# Worked steps in redesigning an antibody Fv against a FeoA domain protein

The target is a FeoA domain protein from Planctomycetota; FeoA domains are small folds associated with bacterial ferrous iron uptake. The binder is an antibody Fv, a heavy-chain and a light-chain variable domain, each numbered sequentially from its first residue. Structures and outcomes alike are computed, not measured: the verdicts below come from predicted interface quality, and real binding remains unknown.

Target sequence: MSANPVPLDTLKPEDHGVIVDMSGDPCHLKRLQEIGLQVGCNVRMVCPGKPCMICVEGRRLSLRLDEQAEIFVATDDASHC

Starting design: VH: QVQLQESGGDLVKPGGSLRLSCAASGFNFSYLEMNWVRQAPGKGLEWLSSINPYSGKTNYADSVKGRFTISRDNAKNSLYLQMNSLRAEDTAVYYCARLPSVVKLSSSSYYWGQGTLVTVSS VL: QSALTQPPSASGSPGQSVTISCTGTSSDLVGGDFVSWYQQHPGKAPKLMIYEVSKRPSGVPDRFSGSKSGNTASLTVSGLQAEDEADYFCSSITRSNKYVFGGGTKLTVL

The two are predicted to dock like this:
């Protein structure tokens, strides 16, 4: 059921999935995880862009991903069939 | 059963090249950042390199940058280390490993292989 | 030079507690929150005993514990047993996302 992982910033509005990995500056990744952006969390794209707005476990977050972190999301492949 | 098995260790002359392989089984290799770590005889551990499973981004210790190349083949559950311009100080047991990272995973399983010996000598 | 400094040796008698220190000396390290400890018996691969300062992987006895204060992390082995005689290495992650290892501590059970 899981899709191949894609970068979070490539999601369209209302796309959703599960965070499977993150990469980037260790201090920034630590801070993101402390505010709830962790592997295993469900995410939904609200407003793509730089910054983007996402919903993580029911909370909205504004993220600037290009400079500090890459976040990889497994999406539901069934939505493409 | 989780298994990491290194291979390709050999005796080589200085300036030579060698390619190490690490075969993985019993876990989701394609989702995990993998590492090479070495230990010279009677010495401590030295991290060498890592490769991200999704982006393919690599990182290297200064001691091997420009001479060693890490790569992976997720379809074959395999990790590789191409070692060029080998020197006597590269003599060590080489391990492939999944190390704890800054990214917290839902699984806390961490693995090391048994190692493969590389000897660089005239 | 290692960014992580460990004493070269430590010792204790069976049943006692021994603490091994690991001190970070570089501003390049990620705050000390990502300290790991490895046990290595002669001729064997390292085994992860502690990660994220104080967490134990499955199968590691609770007599192994980790902590930190300031720039110093500590591994404590309580109820010391003969099989605890081994080399112990601390490890952390630099700000450039590279791993570093301490020089190791040889633990002797008297």
């Amino acid at each position: 059921m899981s899709a191949n992982p894609v970068p979070l910033d490539t999601l369209k509005p209302e796309d959703h999935g599960v965070i499977v990995d993150m990469s980037g500056d260790p201090c920034h990744l630590k801070r993101l995880q402390e505010i709830g952006l962790q592997v295993g969390c469900n995410v939904r794209m609200v407003c793509p862009g730089k910054p983007c707005m996402i919903c993580v476990e029911g909370r909205r977050l504004s993220l600037r991903l290009d400079e500090q972190a890459e976040i990889f999301v497994a999406t539901d492949d069934a939505s493409h069939c | 059963q989780v298994q990491l098995q290194e291979s390709g260790g050999d005796l080589v002359k200085p300036g030579g090249s060698l390619r190490l392989s690490c075969a993985a089984s019993g876990f989701n290799f394609s989702y995990l950042e993998m590492n090479w770590v070495r230990q010279a005889p009677g010495k401590g551990l030295e991290w060498l390199s890592s490769i991200n499973p999704y982006s393919g981004k690599t990182n290297y210790a200064d001691s091997v940058k420009g001479r060693f190349t890490i790569s992976r083949d997720n379809a074959k559950n395999s990790l590789y280390l191409q070692m060029n311009s080998l020197r006597a100080e590269d003599t060590a047991v080489y391990y492939c490993a999944r190390l704890p990272s800054v990214v917290k995973l839902s699984s806390s399983s961490y693995y090391w292989g048994q190692g493969t010996l590389v000897t660089v000598s005239s | 030079q290692s960014a992580l400094t460990q004493p070269p040796s430590a010792s204790g008698s069976p049943g006692q507690s021994v603490t091994i220190s690991c001190t970070g000396t570089s501003s390049d390290l990620v705050g000390g929150d990502f300290v790991s400890w490895y046990q290595q018996h002669p001729g064997k691969a390292p085994k992860l005993m502690i990660y994220e300062v104080s967490k134990r992987p499955s199968g590691v006895p609770d007599r192994f514990s980790g902590s930190k204060s300031g720039n110093t992390a500590s591994l404590t082995v309580s109820g010391l047993q003969a099989e605890d005689e081994a080399d112990y290495f601390c490890s952390s992650i630099t700000r450039s996302n590279k791993y570093v290892f301490g020089g190791g501590t040889k633990l002797t059970v008297l």

In its modelled complex, the starting design places its second heavy-chain loop against the target's strands. There heavy-chain Tyr54 lies over the target's Pro5, Val20, Asp21 and Phe72, heavy-chain Asn52 hydrogen-bonds to Asp21, and heavy-chain Lys57 forms a salt bridge with Glu70. The third heavy-chain loop covers the helical side: Val102 sits on Pro26 and Leu29, Val103 on Met22 and Leu105 on Val39, while the backbones of Val102 and Lys104 hydrogen-bond to Gln33. The light chain adds Val30 and Asn97 against Pro26, and Asp33 and Phe34 against Lys30.

Each step below tests one or more replacements on the current lead, which at first is the starting design.

1. Could I trouble you to assess whether isoleucine in place of heavy-chain Phe29, arginine in place of heavy-chain Lys104 and leucine in place of light-chain Gly32 turn this into a better or a worse binder? Prediction: a better binder, so all three carry forward. The replaced residues explain little directly. Positions 29 and 32 have no steady target contact before or after, and residue 104 keeps its backbone hydrogen bond to the target's Gln33. The gains lie elsewhere: heavy-chain Pro53 now meets Asp21, light-chain Val30 reaches Cys27, and the light-chain Asn97 side chain hydrogen-bonds to the backbone of Gly24. Which replacement matters is unresolved.

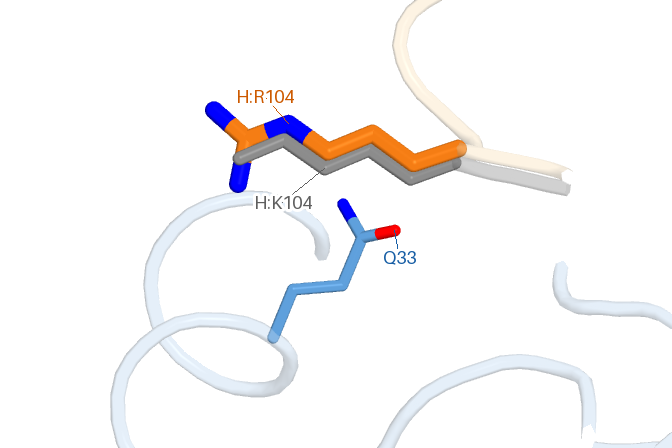
Close-up of arginine in place of heavy-chain Lys104, with the old side chain gray, the new one orange and the target's Gln33 blue. Dashes in these pictures mark polar contacts in a single prediction; the text goes by what most predictions agree on, which may be fewer bonds.

2. Does the variant with aspartate in place of heavy-chain Tyr54, asparagine in place of heavy-chain Leu105 and arginine in place of light-chain Phe34 outperform the current lead at binding? Prediction: no, it underperforms, and the lead stands. The modelled binder sits differently on the target. Tyr54 had covered Pro5, Val20, Asp21 and Phe72; Asp54 only grazes Ser2 and Asn4. Asn105 gives up Val39 for a faint touch on Thr10, and Arg34 loses Lys30. A likely reason is that polar and charged groups replace apolar contact surface, though the three effects cannot be separated.

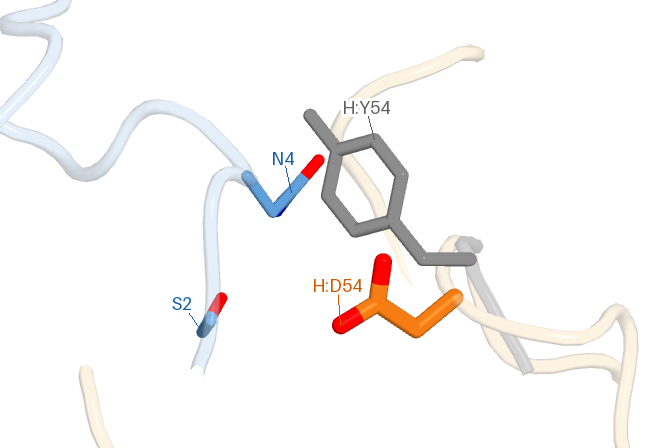
Close-up of aspartate in place of heavy-chain Tyr54, the old binder laid onto the new pose, with the target's Ser2 and Asn4.

3. Do histidine in place of heavy-chain Lys57, tryptophan in place of heavy-chain Val103 and phenylalanine in place of light-chain Asn97 weaken the interaction between binder and target? Prediction: yes, they weaken it greatly, and the lead is kept. In the lead, Lys57 pairs with the target's Glu70, Val103 rests on Met22, and Asn97 touches Pro26 and hydrogen-bonds to the backbone of Gly24. The model gives no dependable placement for the variant, so its new contacts cannot be read. Two much larger aromatic side chains may simply not fit, but the blame stays shared.

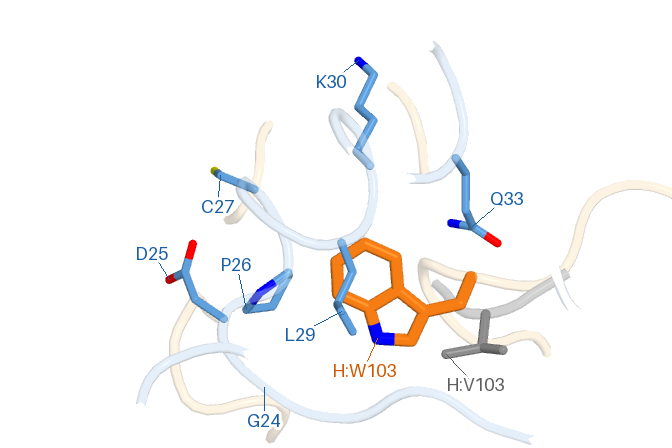
Close-up of tryptophan in place of heavy-chain Val103, the variant laid onto the earlier design's pose, with the target's Gly24, Asp25, Pro26, Cys27, Leu29, Lys30 and Gln33.

4. Do methionine in place of light-chain Val30, isoleucine in place of light-chain Arg95 and valine in place of light-chain Asn97 render the binder less effective at binding the target? Prediction: yes, far less effective; the lead does not change. Before the change, Val30 sits on the target's Pro26 and Cys27, Arg95 forms a salt bridge with Asp25, and Asn97 holds the Gly24 backbone. No trustworthy arrangement emerges afterwards. Isoleucine carries no charge to pair with Asp25, which probably contributes, but nothing here isolates it.

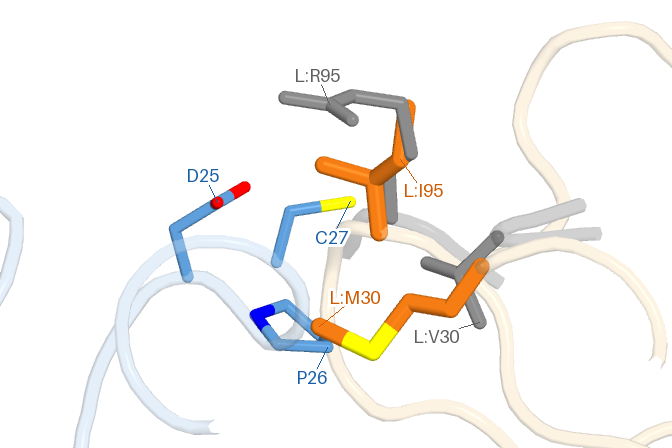
Close-up of methionine in place of light-chain Val30 and isoleucine in place of light-chain Arg95, the variant laid onto the earlier design's pose, with the target's Asp25, Pro26 and Cys27.

5. Assess whether the variant with phenylalanine in place of heavy-chain Val103 is likely to gain or lose affinity for the target. Prediction: likely to lose affinity, by a large margin, so the lead remains. This replacement stands alone, so the result belongs to it. Val103 sits on the target's Met22; with Phe103 the predicted complex is too uncertain to interpret. The probable cause is size: a ring where a small apolar side chain had fitted.

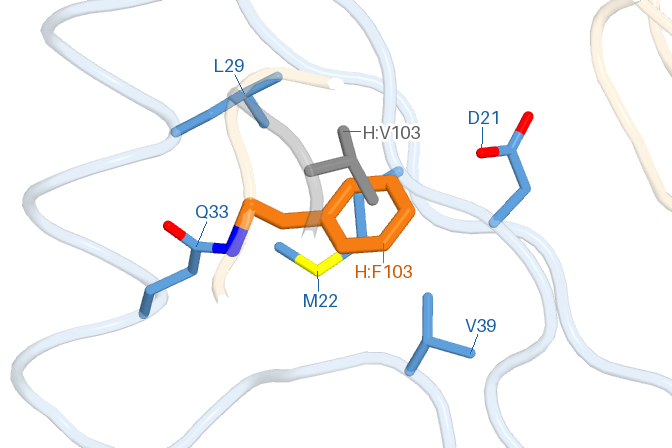
Close-up of phenylalanine in place of heavy-chain Val103, with the target's Asp21, Met22, Leu29, Gln33 and Val39.

6. Could I trouble you to assess whether arginine in place of heavy-chain Asn52, leucine in place of light-chain Val30 and tyrosine in place of light-chain Phe34 turn the current lead into a better or a worse binder? Prediction: a better binder, and all three are carried forward. Asn52 makes only slight contact with the target's Ser23, whereas Arg52 forms a salt bridge with Asp21. Leu30 keeps Pro26 but no longer reaches Cys27, and Tyr34 stays on Lys30 as Phe34 did. The new pairing of opposite charges is the clearest candidate for the gain, though the replacements came together.

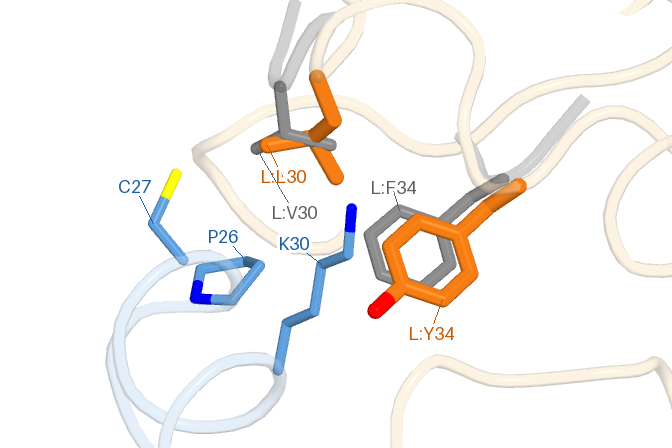
Close-up of leucine in place of light-chain Val30 and tyrosine in place of light-chain Phe34, with the target's Pro26, Cys27 and Lys30.

7. Does the variant with glutamate in place of heavy-chain Tyr54, tyrosine in place of heavy-chain Arg104 and asparagine in place of light-chain Leu30 outperform the current lead? Prediction: no, it falls far short, and the lead holds. Tyr54 covers the target's Pro5, Val20, Asp21 and Phe72, Arg104 offers a backbone hydrogen bond to Gln33, and Leu30 sits on Pro26. The variant's placement is unclear. Glutamate would bring negative charge near Asp21, a plausible source of repulsion, but the other two changes may share the cost.

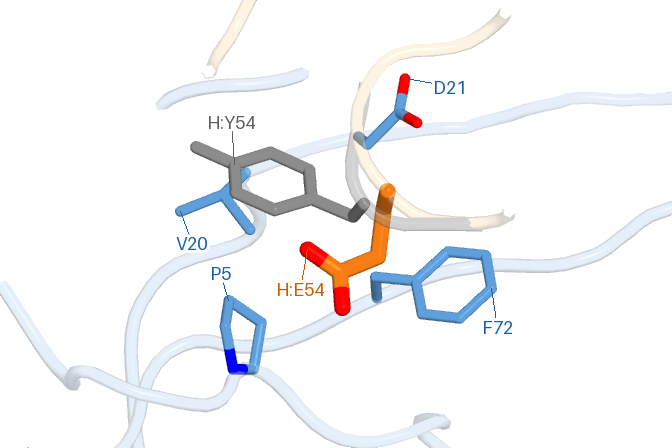
Close-up of glutamate in place of heavy-chain Tyr54, with the target's Pro5, Val20, Asp21 and Phe72.

8. Does methionine in place of heavy-chain Val103 weaken the interaction between binder and target? Prediction: yes, it weakens the interaction, and the lead is retained. Met103 actually touches more of the target, reaching Asp21 and Val39 as well as Met22. The binder shifts, however, and light-chain Asp33 loses its contact with Lys30. The longer side chain may be accommodated only by moving the rest of the binder.

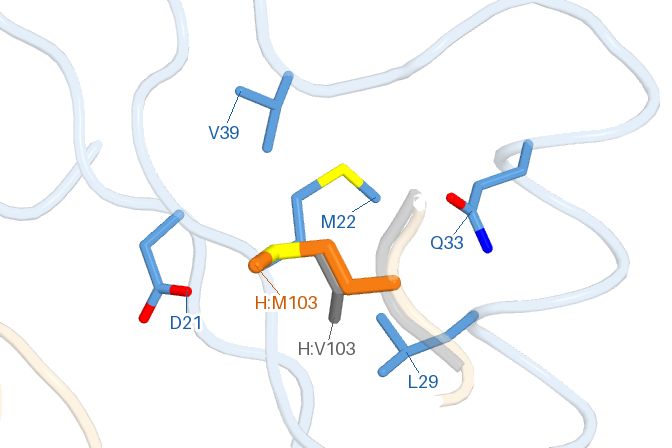
Close-up of methionine in place of heavy-chain Val103, with the target's Asp21, Met22, Leu29, Gln33 and Val39.

9. Does phenylalanine in place of light-chain Asn97 render the binder less effective at binding the target? Prediction: yes, much less effective; the lead is unchanged. As a lone replacement, it isolates one of the changes in step 3. Asn97 lies on the target's Pro26 and its side chain hydrogen-bonds to the Gly24 backbone. Phe97 cannot make that hydrogen bond and is far bulkier, which may be why no convincing complex is predicted.

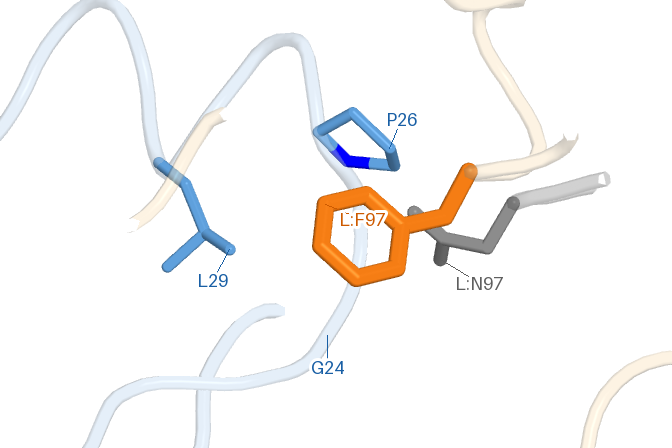
Close-up of phenylalanine in place of light-chain Asn97, with the target's Gly24, Pro26 and Leu29.

10. Assess whether the variant with arginine in place of heavy-chain Tyr54 is likely to gain or lose affinity for the target. Prediction: likely to gain affinity, so Arg54 joins the lead. Tyr54 had covered Pro5, Val20, Asp21 and Phe72. Arg54 keeps Phe72, adds Pro7, forms a salt bridge with Asp9 and hydrogen-bonds to Glu70 through its backbone. The binder shifts: heavy-chain Tyr31 now meets Pro5 and Val20, and heavy-chain Asn28 hydrogen-bonds to Asn4. In exchange, heavy-chain Arg52 loses its salt bridge with Asp21, and Pro53 and Ser55 give up contacts. Positive charge near an acidic residue probably helps.

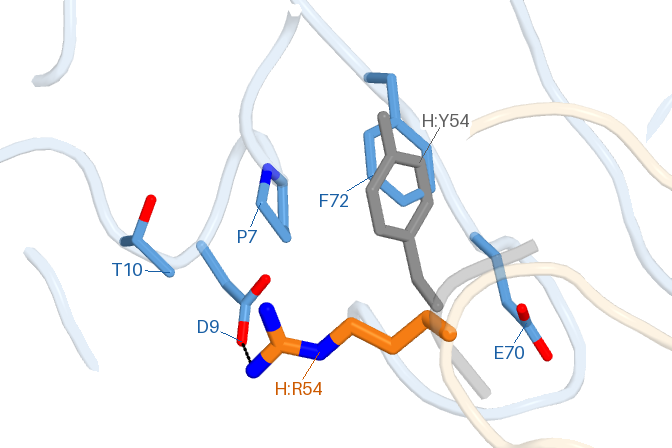
Close-up of arginine in place of heavy-chain Tyr54, the old binder laid onto the new pose, with the target's Pro7, Asp9, Thr10, Glu70 and Phe72.

11. Could I trouble you to assess whether glutamate in place of light-chain Tyr34 turns this into a better or a worse binder? Prediction: neither; it stays comparable, and the lead keeps Tyr34. The tyrosine sits on the target's Lys30, while Glu34 scarcely reaches it. Attraction between opposite charges may offset the lost packing, although no salt bridge is modelled.

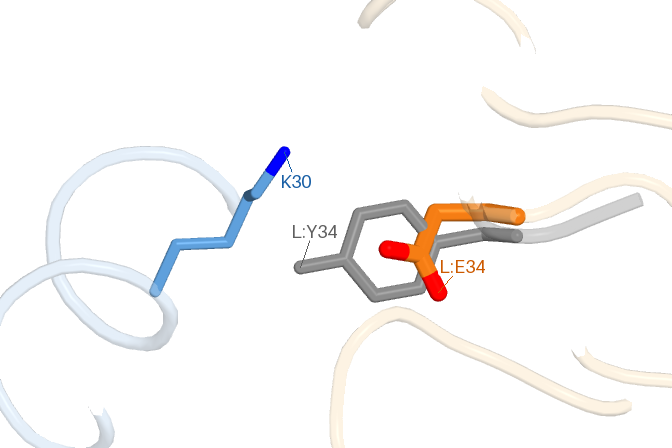
Close-up of glutamate in place of light-chain Tyr34, with the target's Lys30.

12. Does the variant with glutamate in place of heavy-chain Arg52, valine in place of light-chain Ile93 and leucine in place of light-chain Asn97 outperform the current lead? Prediction: no, it underperforms badly, and the lead survives. Since the shift in step 10, Arg52 forms a salt bridge with the target's Glu70 and hydrogen-bonds to the backbones of Gly24 and Glu67. Ile93 only skims Pro26, and Asn97 rests on it. The variant's position cannot be trusted. Glutamate facing Glu70 would set like charges together, a likely but unisolated cause.

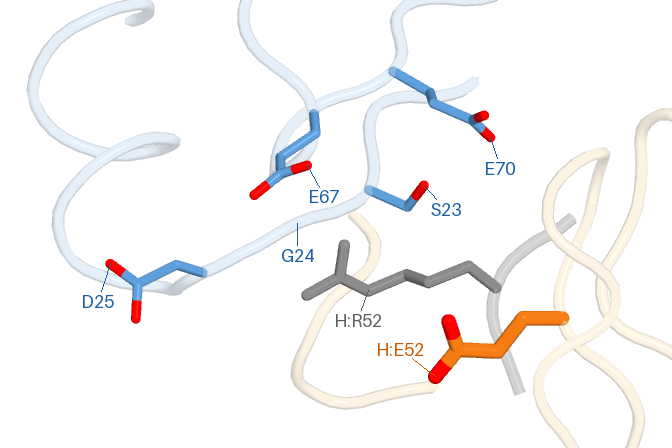
Close-up of glutamate in place of heavy-chain Arg52, with the target's Ser23, Gly24, Asp25, Glu67 and Glu70.

13. Do glutamate in place of heavy-chain Tyr31, arginine in place of light-chain Leu30 and arginine in place of light-chain Asn97 weaken the interaction between binder and target? Prediction: yes, severely, and the lead stays put. Tyr31 covers the target's Pro5, Val20, Asp21 and Phe72, while Leu30 and Asn97 both lie on Pro26. The variant yields no clear complex. Trading an aromatic ring for a negative charge beside Asp21 looks unfavorable, but the arginines could be equally responsible.

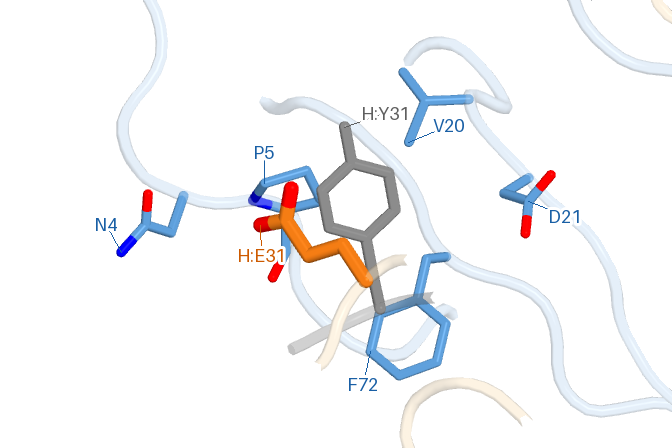
Close-up of glutamate in place of heavy-chain Tyr31, the variant laid onto the earlier design's pose, with the target's Asn4, Pro5, Val20, Asp21 and Phe72.

14. Does lysine in place of light-chain Tyr34 render the binder less effective at binding the target? Prediction: yes, far less effective, so Tyr34 stays. Lys34 leaves the target's Lys30 and hydrogen-bonds to Gln33 instead. Meanwhile, heavy-chain Val102 and Arg104 lose their backbone hydrogen bonds to Gln33, and Leu105 loses Val39. Repulsion between two positive charges is a reasonable explanation.

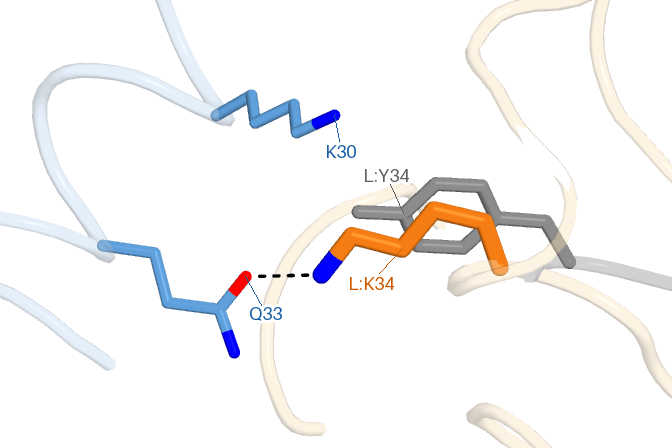
Close-up of lysine in place of light-chain Tyr34, with the target's Lys30 and Gln33.

15. Assess whether the variant with glutamate in place of heavy-chain Pro53, valine in place of heavy-chain Ser55 and valine in place of heavy-chain Arg104 is likely to gain or lose affinity for the target. Prediction: likely to lose a great deal of affinity; the lead persists. Pro53 sits on the target's Ser23 and Phe72, Ser55 hydrogen-bonds to Glu70 through both side chain and backbone, and Arg104 uses its backbone to hold Gln33. The new complex is unresolved. Valine's side chain cannot replace serine's hydrogen bond, which may be part of the loss.

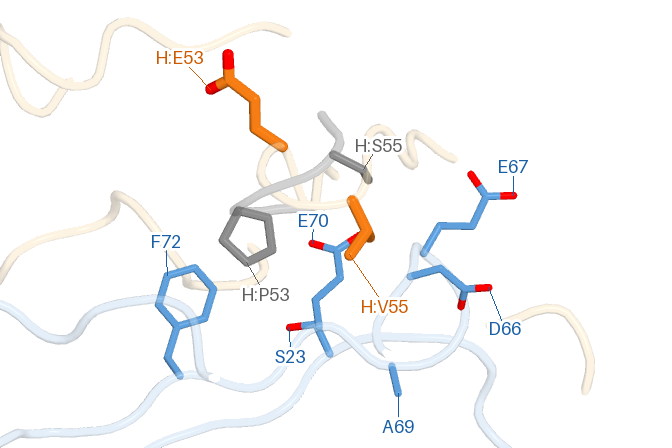
Close-up of glutamate in place of heavy-chain Pro53 and valine in place of heavy-chain Ser55, the variant laid onto the earlier design's pose, with the target's Ser23, Asp66, Glu67, Ala69, Glu70 and Phe72.

16. Could I trouble you to assess whether isoleucine in place of heavy-chain Val102, glycine in place of heavy-chain Arg104 and glycine in place of heavy-chain Leu105 turn this into a better or a worse binder? Prediction: a worse binder, and the lead is not replaced. Ile102 still covers the target's Pro26, Leu29 and Lys30, but the backbone hydrogen bonds to Gln33 from positions 102 and 104 disappear. Gly105 barely meets Val39, presumably because it has no side chain to offer. New contacts from heavy-chain Glu33 and Val103 do not make up the difference.

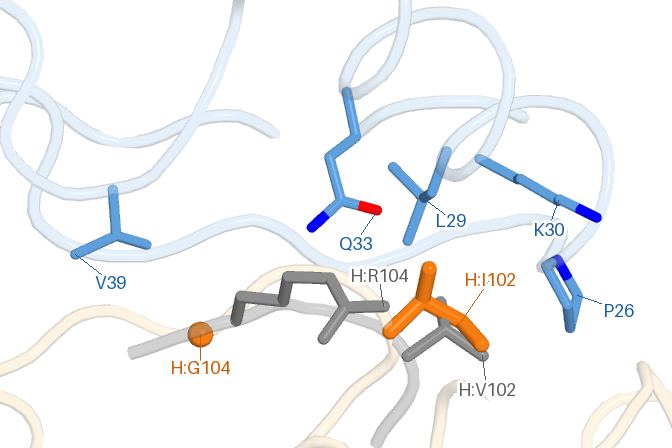
Close-up of isoleucine in place of heavy-chain Val102 and glycine in place of heavy-chain Arg104, with the target's Pro26, Leu29, Lys30, Gln33 and Val39.

17. Does the variant with tryptophan in place of heavy-chain Asn28, glutamine in place of heavy-chain Pro53 and isoleucine in place of light-chain Leu30 outperform the current lead? Prediction: no, it underperforms, and the lead endures. Trp28 covers the target's Met1 and Asn4 and hydrogen-bonds to the Ser2 backbone, and Ile30 extends from Pro26 to Cys27 and Lys30. Gln53, however, gives up Ser23 and Phe72 for a weak touch on Glu70. That loss may matter, but the contacts do not settle why the whole is worse.

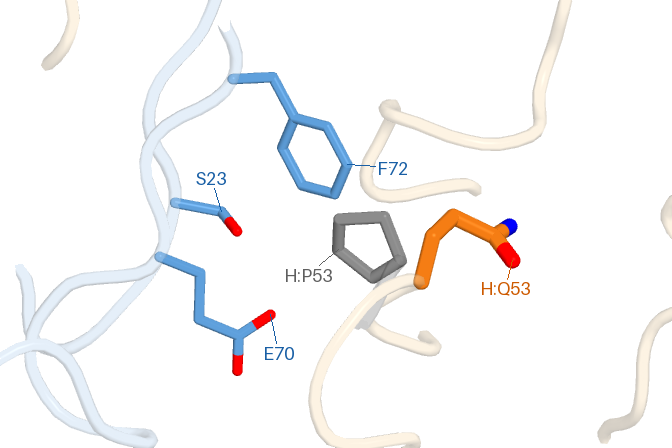
Close-up of glutamine in place of heavy-chain Pro53, with the target's Ser23, Glu70 and Phe72.

18. Does glycine in place of light-chain Asn97 weaken the interaction between binder and target? Prediction: no, the interaction is essentially unaffected, and the lead keeps Asn97. In this lead, Asn97 rests on the target's Pro26 without the earlier hydrogen bond to Gly24; Gly97 makes only marginal contact. The asparagine side chain therefore seems to contribute little here.

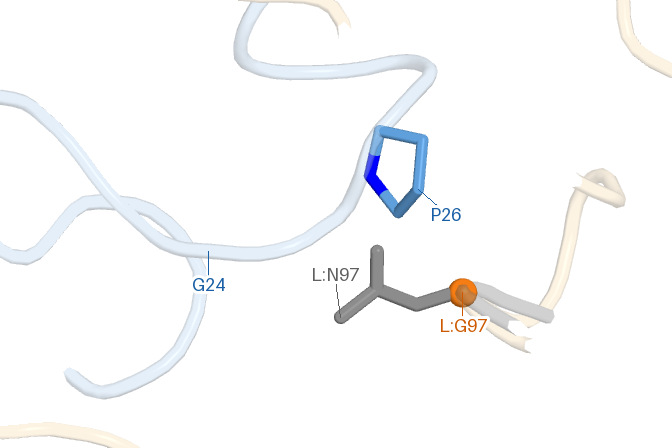
Close-up of glycine in place of light-chain Asn97, with the target's Gly24 and Pro26.

The overall best is the lead established in step 10, predicted to be far better than the starting design.

Final design: VH: QVQLQESGGDLVKPGGSLRLSCAASGFNISYLEMNWVRQAPGKGLEWLSSIRPRSGKTNYADSVKGRFTISRDNAKNSLYLQMNSLRAEDTAVYYCARLPSVVRLSSSSYYWGQGTLVTVSS VL: QSALTQPPSASGSPGQSVTISCTGTSSDLLGLDYVSWYQQHPGKAPKLMIYEVSKRPSGVPDRFSGSKSGNTASLTVSGLQAEDEADYFCSSITRSNKYVFGGGTKLTVL

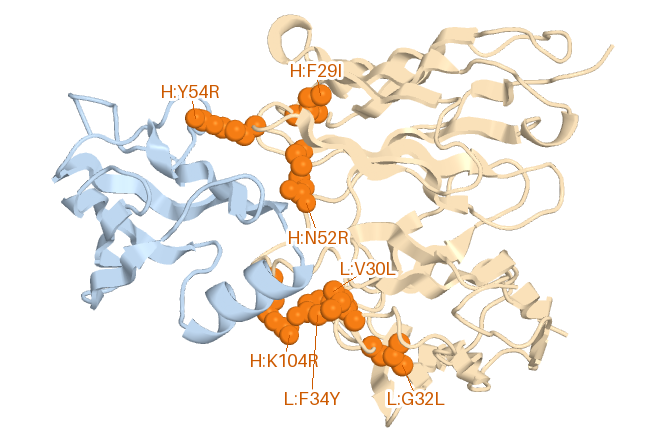
The whole final complex, with the target pale blue, the binder pale orange and the side chains that differ from the start shown as orange spheres.

What the predictions favor is a heavy chain that meets the target's acidic strand face with positive charge and the neighboring apolar patch with rings and proline. Arginine suits heavy-chain position 54, near Asp9, where the acidic replacements accompany losses. Arginine also looks favorable at position 52, near Glu70, though it was only tested alongside other changes. Tyr31, Pro53 and Ser55 appear worth keeping, with the same reservation.

On the helical side, heavy-chain position 103 favors compact valine: phenylalanine and methionine each do worse alone. Leucine at 105 seems to suit Val39, and the backbone hydrogen bonds from 102 and 104 to Gln33 merit protection; the evidence for these comes from combined changes.

On the light chain, position 34, facing Lys30, tolerates tyrosine or glutamate but not lysine. Position 97 accepts asparagine or glycine, while phenylalanine is strongly disfavored. An apolar side chain at position 30 fits Pro26, though its own contribution is never isolated. Above all, the predictions advise against negative charge beside Asp21 and Glu70, positive charge beside Lys30, and bulk at heavy-chain 103 or light-chain 97.